Sequence variants of a nanobody against a DUF1851 domain-containing protein

Target, a DUF1851 domain-containing protein from Gammaproteobacteria: MKITWRELAIDISEESPDEILKEWRWLIPSGLSLRMVSALGDAFLENELGEIYWLDTGSAEISKIAASRAEFDTLRQTTNHADQWFSPMLVGDLLSSGKGLSHRECFSYKIPLTLGGSFSPENFKPTSVAVHFNTLGQIQKQVRDLPIGTKISSVKLGV

Starting nanobody, numbered sequentially along the chain: QVQLVESGGGLVQPGGSLRLSCAASGFPFRKRAMTWVRQAPGKGPEWIATIGVDVTILYADSTKGRFTISRDNAKNTLYLQMTSLKPEDTALYYCARAGGGIQDPGKFDYRGPGTQVTVSS

This is the structural model for those sequences.
Amino acid sequence: MKITWRELAIDISEESPDEILKEWRWLIPSGLSLRMVSALGDAFLENELGEIYWLDTGSAEISKIAASRAEFDTLRQTTNHADQWFSPMLVGDLLSSGKGLSHRECFSYKIPLTLGGSFSPENFKPTSVAVHFNTLGQIQKQVRDLPIGTKISSVKLGV
Amino acid sequence: QVQLVESGGGLVQPGGSLRLSCAASGFPFRKRAMTWVRQAPGKGPEWIATIGVDVTILYADSTKGRFTISRDNAKNTLYLQMTSLKPEDTALYYCARAGGGIQDPGKFDYRGPGTQVTVSS
Repeated sequence: MKITWRELAIDISEESPDEILKEWRWLIPSGLSLRMVSALGDAFLENELGEIYWLDTGSAEISKIAASRAEFDTLRQTTNHADQWFSPMLVGDLLSSGKGLSHRECFSYKIPLTLGGSFSPENFKPTSVAVHFNTLGQIQKQVRDLPIGTKISSVKLGV
Repeated sequence: QVQLVESGGGLVQPGGSLRLSCAASGFPFRKRAMTWVRQAPGKGPEWIATIGVDVTILYADSTKGRFTISRDNAKNTLYLQMTSLKPEDTALYYCARAGGGIQDPGKFDYRGPGTQVTVSS
């Protein structure tokens, strides 16, 4: 299956950016507006200077990834950045397995990555974009309050 | 192209310390659980530790308390701090990208070429 930007980004024309991002304000710097949502439920945000930020809802991190909209558009056409930001192979695997997205849906985690879920096709399900962002925003805020690098005292190989 | 490149190995005396690094590229590093594995001459691979995306760290019993796994997502780098090294720790140490989640730490889908650690007595 050939994967294009039609499969990698969600049509957000009917979404309210404030409703999508309301549960992420604890992480998002002020002054950012929603530009794009990926099929895997990440957001790409723009500030007043045109700088682009990647809200990674899976790992609960935000980072500046481009100095302008034009730079972002150029970089995301390269294999390296497309792979990092949009994961086309994973999206292709999900679609090939019959997990299609309906209108206003993205692929969301069955088990959040920060709670030990894998970044692999079996850990995703189609979910409303609004539900995805609101649920993960609440979960990730609570997980952020736990000690970083929590250790488990023993594990056997091949659990 | 997925790449994992280890560094920081070398020769160290028993009781010494080393810090290994693993530079990652070609995939969303911060979304993947990451693993250290070692292989001594003539032996099979031995899982050492796995670090999840945020809060979960798992250690093998053989190195628990002496080794600390960590990651720096801004630098796409995985670390292994080793202390109280013993001759039995002599091995090729390599990092790997976990194929499953943190709950299946022994499975991985990519590994680096490794860095040699030699603890001589």

All structures and effects on binding described here were computed, not measured.

The first mutant carried Pro28Asn/Arg32Tyr in CDR1. Pro28 had packed against target Gln84 and Phe119, and Arg32 against the same phenylalanine. The pair seemed to leave predicted affinity lower than that of the starting nanobody. No reliable binding pose emerged, and although packing around target Phe119 may have suffered, neither edit could be blamed alone.

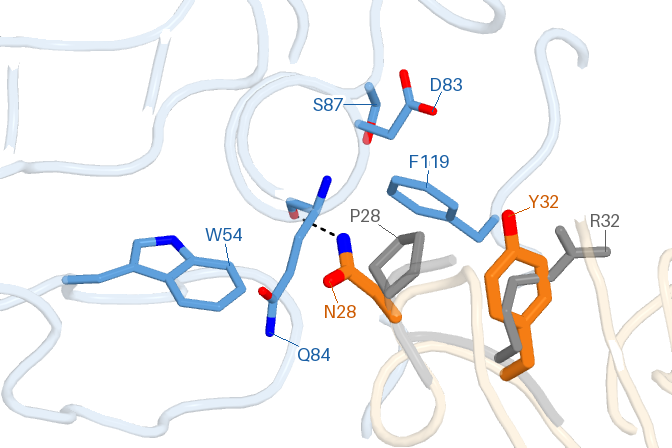
Pro28Asn/Arg32Tyr near target Gln84 and Phe119, with old side chains in gray, new ones in orange and target residues in blue. Throughout, dashed lines are the polar contacts of just the one model drawn; the text goes by what most predictions agree on, which may be fewer bonds.

Arg30Trp replaced a CDR1 arginine that lay against target Trp54, formed salt bridges with Asp56 and Glu61, and hydrogen-bonded to Ser63. With this edit, the modelled complex appeared far less stable than with the parent sequence, meaning the best design up to that point. The mutant could not be placed with confidence, plausibly because a bulky, neutral indole cannot pair with two carboxylates.

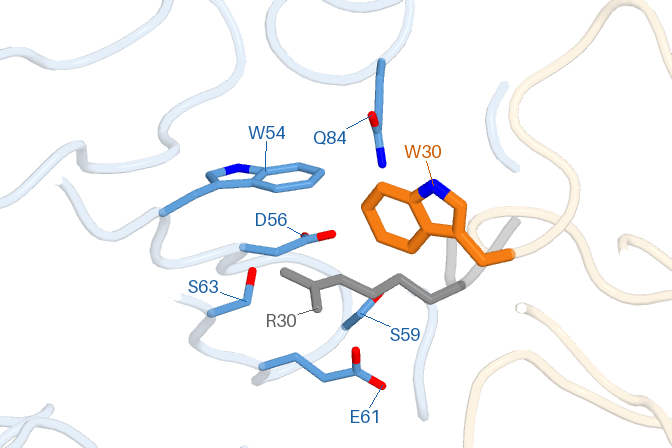
Arg30Trp beside target Trp54, Asp56, Glu61 and Ser63.

Thr56Glu altered a CDR2 residue that had no steady contact with the target. As a result, predicted affinity increased, and the mutant became the parent sequence. Glu56 packed against target Ile152, while binder Val55 gained contact with target Ile148 and binder Pro28 lost its packing with target Gln84. No new salt bridge appeared, so the longer side chain may have helped mainly by reaching the target loop bearing both isoleucines.

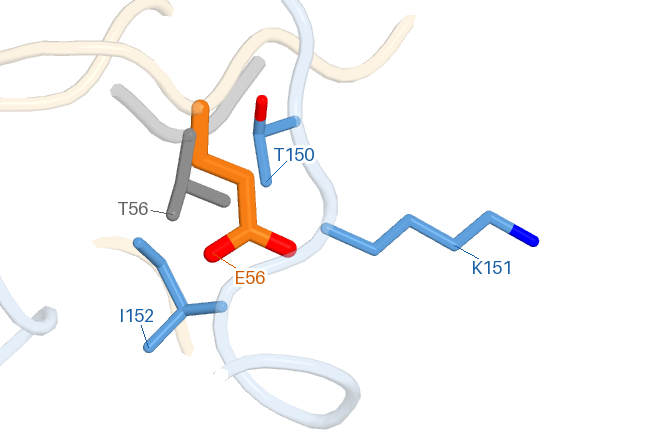
Thr56Glu beside target Thr150, Lys151 and Ile152.

Val53Tyr changed a CDR2 valine nestled against target Ser59, Leu113 and Thr114. Computed affinity after this edit was greatly reduced. No dependable pose was obtained, but a site that suited a compact, branched side chain probably lacked room for a phenol ring.

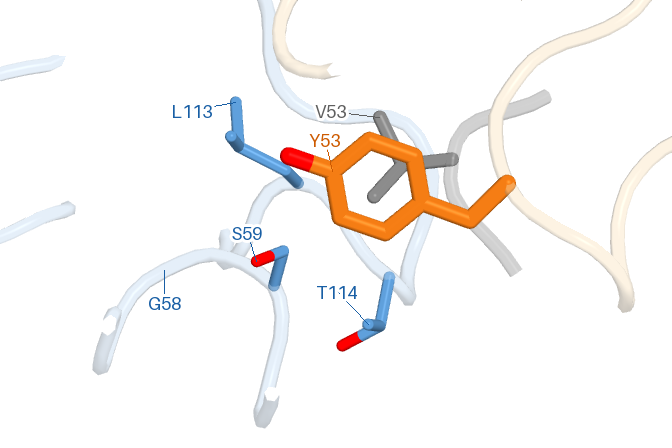
Val53Tyr among target Gly58, Ser59, Leu113 and Thr114.

Pro28Leu exchanged the CDR1 proline that rested on target Phe119. The edit seemed to leave predicted affinity much lower, with no well-defined complex. Leucine kept the position hydrophobic, which suggested that its greater bulk was the difficulty.

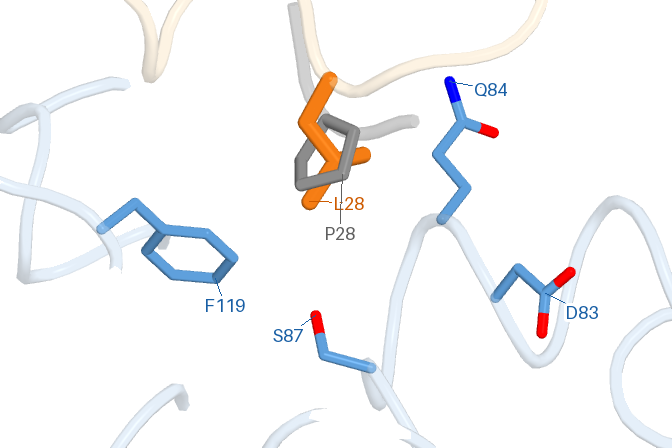
Pro28Leu near target Asp83, Gln84, Ser87 and Phe119.

Gly100Ser added a small polar side chain where CDR3 grazed target Ser118. The modelled complex appeared less stable than that of the parent sequence. Ser100 still only brushed that serine, but contacts shifted elsewhere. Binder Arg30 gained a backbone hydrogen bond with target Ser59, and binder Lys31 met target Trp54. Binder Val55 traded target Ile148 for Ile152, and framework Asn73 of the binder stopped packing against target Glu61. These mixed changes did not clearly explain the decline.

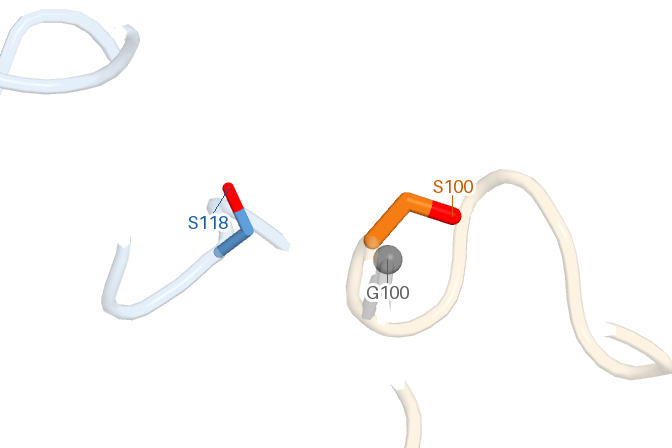
Gly100Ser beside target Ser118.

Glu56Arg/Gly100Leu reversed the charge of the CDR2 residue touching target Ile152 and enlarged the CDR3 residue next to target Ser118. Predicted affinity fell sharply as a result, and the binding geometry became uncertain. The charge reversal, the loss of a flexible glycine or both could have been responsible.

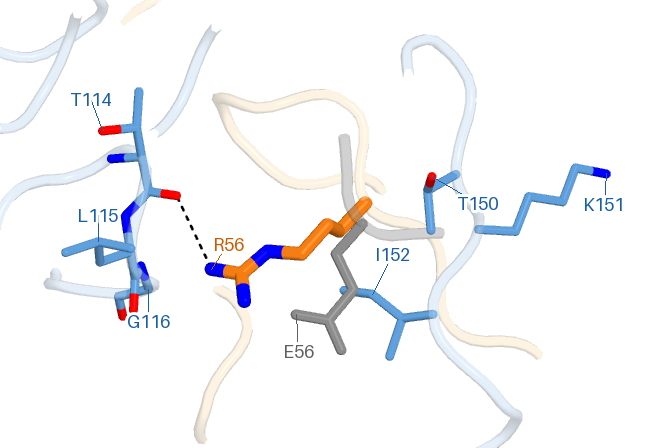
Glu56Arg with target Thr150, Lys151 and Ile152.

Arg30Leu put an aliphatic residue in place of the arginine that contacted target Trp54, Asp56, Ser59, Glu61 and Ser63. Expected affinity after the edit was greatly reduced. No trustworthy pose was found, and leucine presumably could not make up for the salt bridges and hydrogen bond through packing alone.

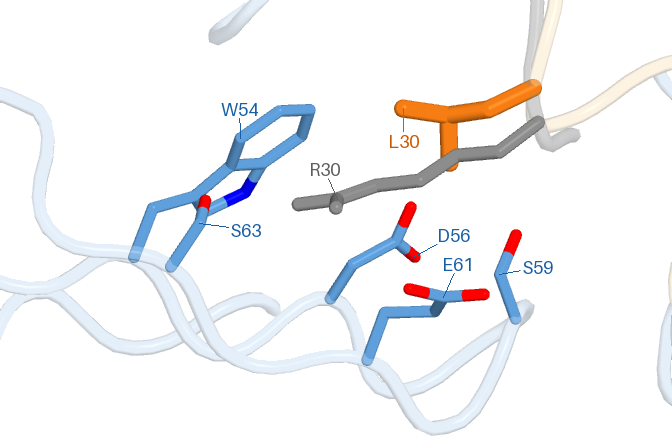
Arg30Leu beside target Trp54, Asp56, Ser59 and Glu61.

Arg30Asn offered the same acidic target patch a short polar amide instead of arginine. This seemed to leave computed affinity far lower, again without a settled pose. Asparagine can form hydrogen bonds, but it probably lacked the necessary reach and positive charge.

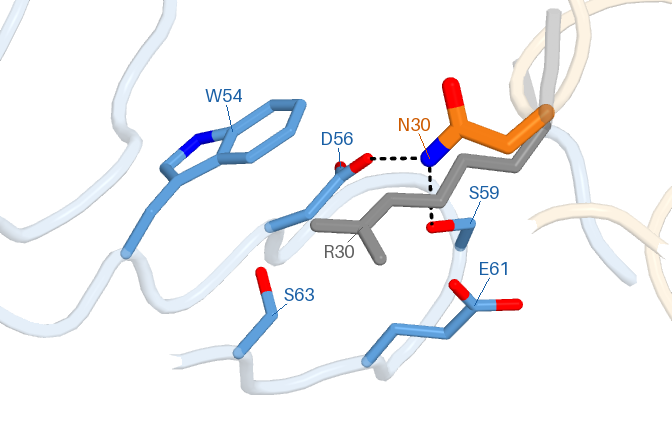
Arg30Asn beside target Asp56, Glu61 and Ser63.

Glu56Ile/Gln103Tyr replaced the CDR2 glutamate lying against target Ile152 and a CDR3 glutamine that hydrogen-bonded to the backbone of target Gly116. Carrying both edits, the modelled complex appeared much less stable than that of the parent sequence. New contacts could not be assigned. Loss of the glutamine's hydrogen bond or a poor fit of the branched isoleucine may have contributed, but the two effects were not separated.

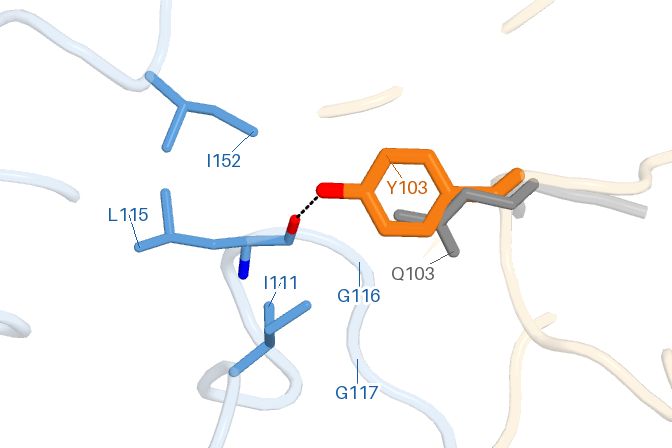
Gln103Tyr near target Leu115, Gly116 and Gly117.

Val55Leu lengthened a CDR2 residue that packed against target Leu146, Pro147 and Ile148 and shared a main-chain hydrogen bond with target Gly149. As a result, predicted affinity dropped steeply. The mutant had no reliable pose, but even one extra carbon and a shifted branch point may have kept the two backbones from pairing.

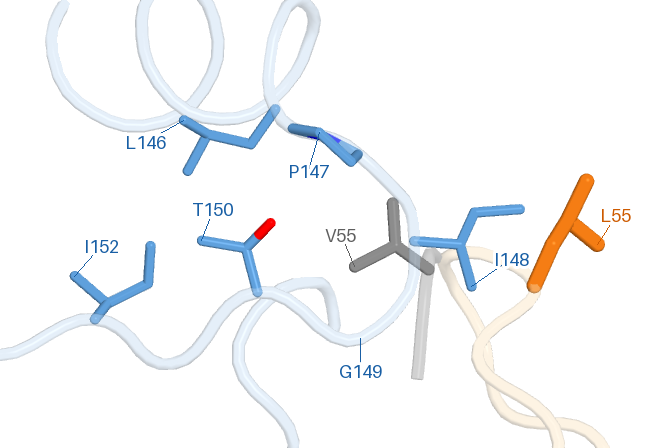
Val55Leu beside target Leu146, Pro147, Ile148 and Gly149.

Arg30Phe placed an aromatic ring where the arginine had met target Trp54 and the carboxylates of Asp56 and Glu61. Computed affinity after the edit was much reduced, and no convincing complex formed in the model. Aromatic, aliphatic and neutral polar replacements had thus all fared poorly, pointing to a need for a long, positively charged side chain.

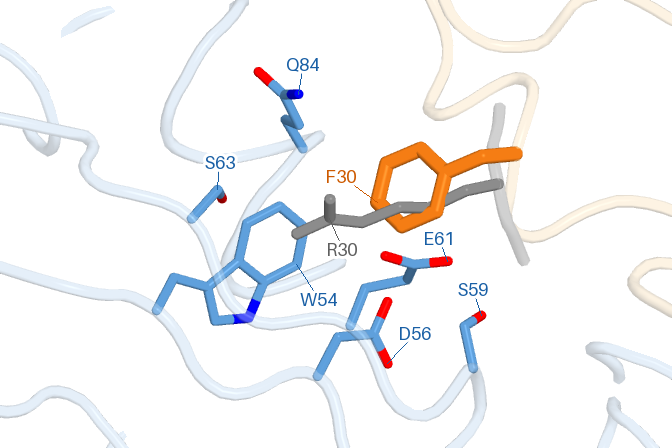
Arg30Phe beside target Trp54, Asp56, Glu61 and Gln84.

Gly26Ser/Pro28Ala changed two CDR1 residues, a glycine that skimmed target Asn80 and Asp83 and the proline on target Phe119. The pair seemed to leave predicted affinity higher, and both edits joined Glu56 in the parent sequence. Ser26 made two hydrogen bonds with target Asn80, one involving backbone, while Ala28 lightly touched target Asp83, Gln84, Ser87 and Phe119. The new bonds to a target helix offered a likely explanation, although neither edit was tested alone.

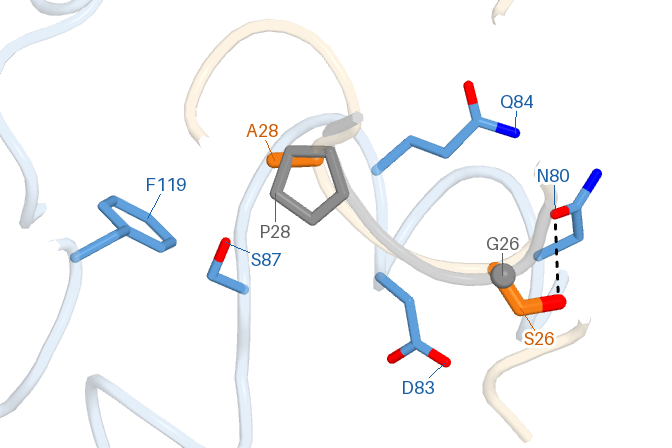
Gly26Ser/Pro28Ala near target Asn80, Asp83, Gln84 and Phe119.

Ser26Gly/Ala28Gly removed the serine bonded to target Asn80 and the methyl group near target Gln84 and Phe119. With two glycines, the modelled complex appeared far less stable than that of the parent sequence, and its geometry was unresolved. Lost hydrogen bonding and a more mobile CDR1 were both plausible causes.

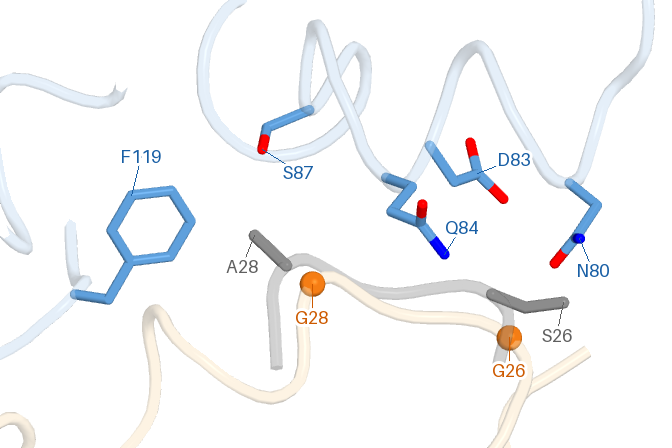
Ser26Gly/Ala28Gly near target Asn80, Gln84, Ser87 and Phe119.

Ser26Asn/Phe27Val altered the same serine, the partner of target Asn80, and a CDR1 phenylalanine in marginal contact with target Asp83 and Gln84. Predicted affinity decreased greatly as a result, and no credible pose remained. Asparagine may have fitted the hydrogen-bonding site poorly, or the phenylalanine may have supported the shape of its own loop.

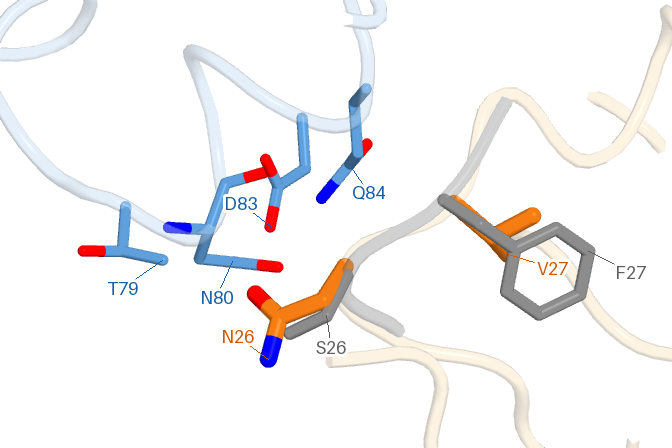
Ser26Asn/Phe27Val laid onto the pose of the parent sequence, near target Asn80, Asp83 and Gln84.

Asp54Gly removed a CDR2 side chain that had packed against target Thr114. Predicted affinity after the edit was greatly improved, and the edit was kept. Gly54 made only glancing contact with target Leu113 and Thr114, so direct packing did not account for the gain. Glycine may have eased the CDR2 turn or avoided the cost of stripping water from a carboxylate.

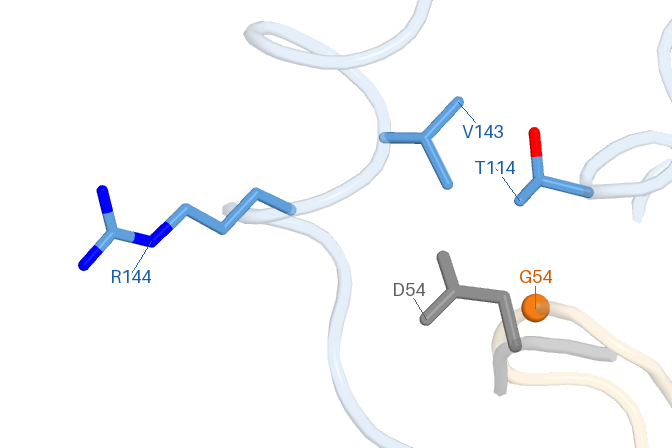
Asp54Gly near target Thr114, Val143 and Arg144.

The best design overall carried Gly26Ser/Pro28Ala/Asp54Gly/Thr56Glu, ranked far above the starting nanobody in the predictions and had a confidently modelled interface. Its sequence was: QVQLVESGGGLVQPGGSLRLSCAASSFAFRKRAMTWVRQAPGKGPEWIATIGVGVEILYADSTKGRFTISRDNAKNTLYLQMTSLKPEDTALYYCARAGGGIQDPGKFDYRGPGTQVTVSS

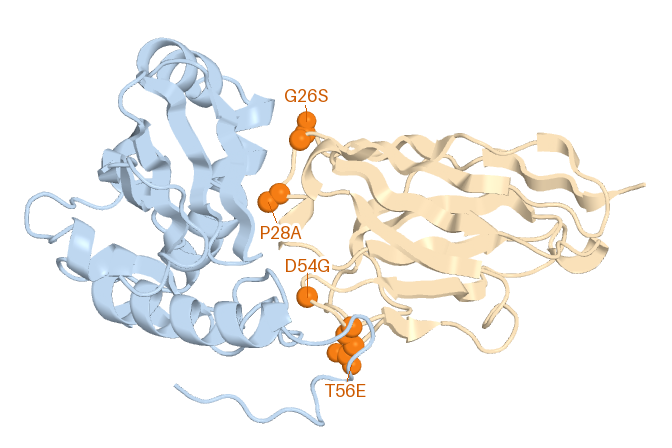
The whole final complex, with the target in pale blue, the binder in pale orange and side chains that differ from the start as orange spheres.

The predictions favored a binder that presented basic CDR1 side chains to the target's acidic patch. In the final model, binder Arg30 formed a salt bridge with target Glu61, hydrogen-bonded to Ser63 and packed against Trp54, Asp56 and Ser59. Binder Lys31 paired with target Asp42 and Asp56, and binder Asn73 hydrogen-bonded to target Glu61, although neither position was varied. Binder Arg32 lay on target Phe119, and a serine at binder position 26, bonded to target Asn80, was favored together with a small alanine at 28.

In CDR2, the predictions favored compact valines at 53, against target Leu113 and Thr114, and at 55, along the target loop from Leu146 to Thr150. They preferred glycine between the valines and glutamate at 56, reaching target Lys151 and Ile152. They argued against neutral replacements for binder Arg30, larger side chains at 28, 53, 55 or 100, and glycine at both 26 and 28. Replacing binder Phe27, Arg32 or Gln103 was also disfavored, though each was tested only alongside another edit.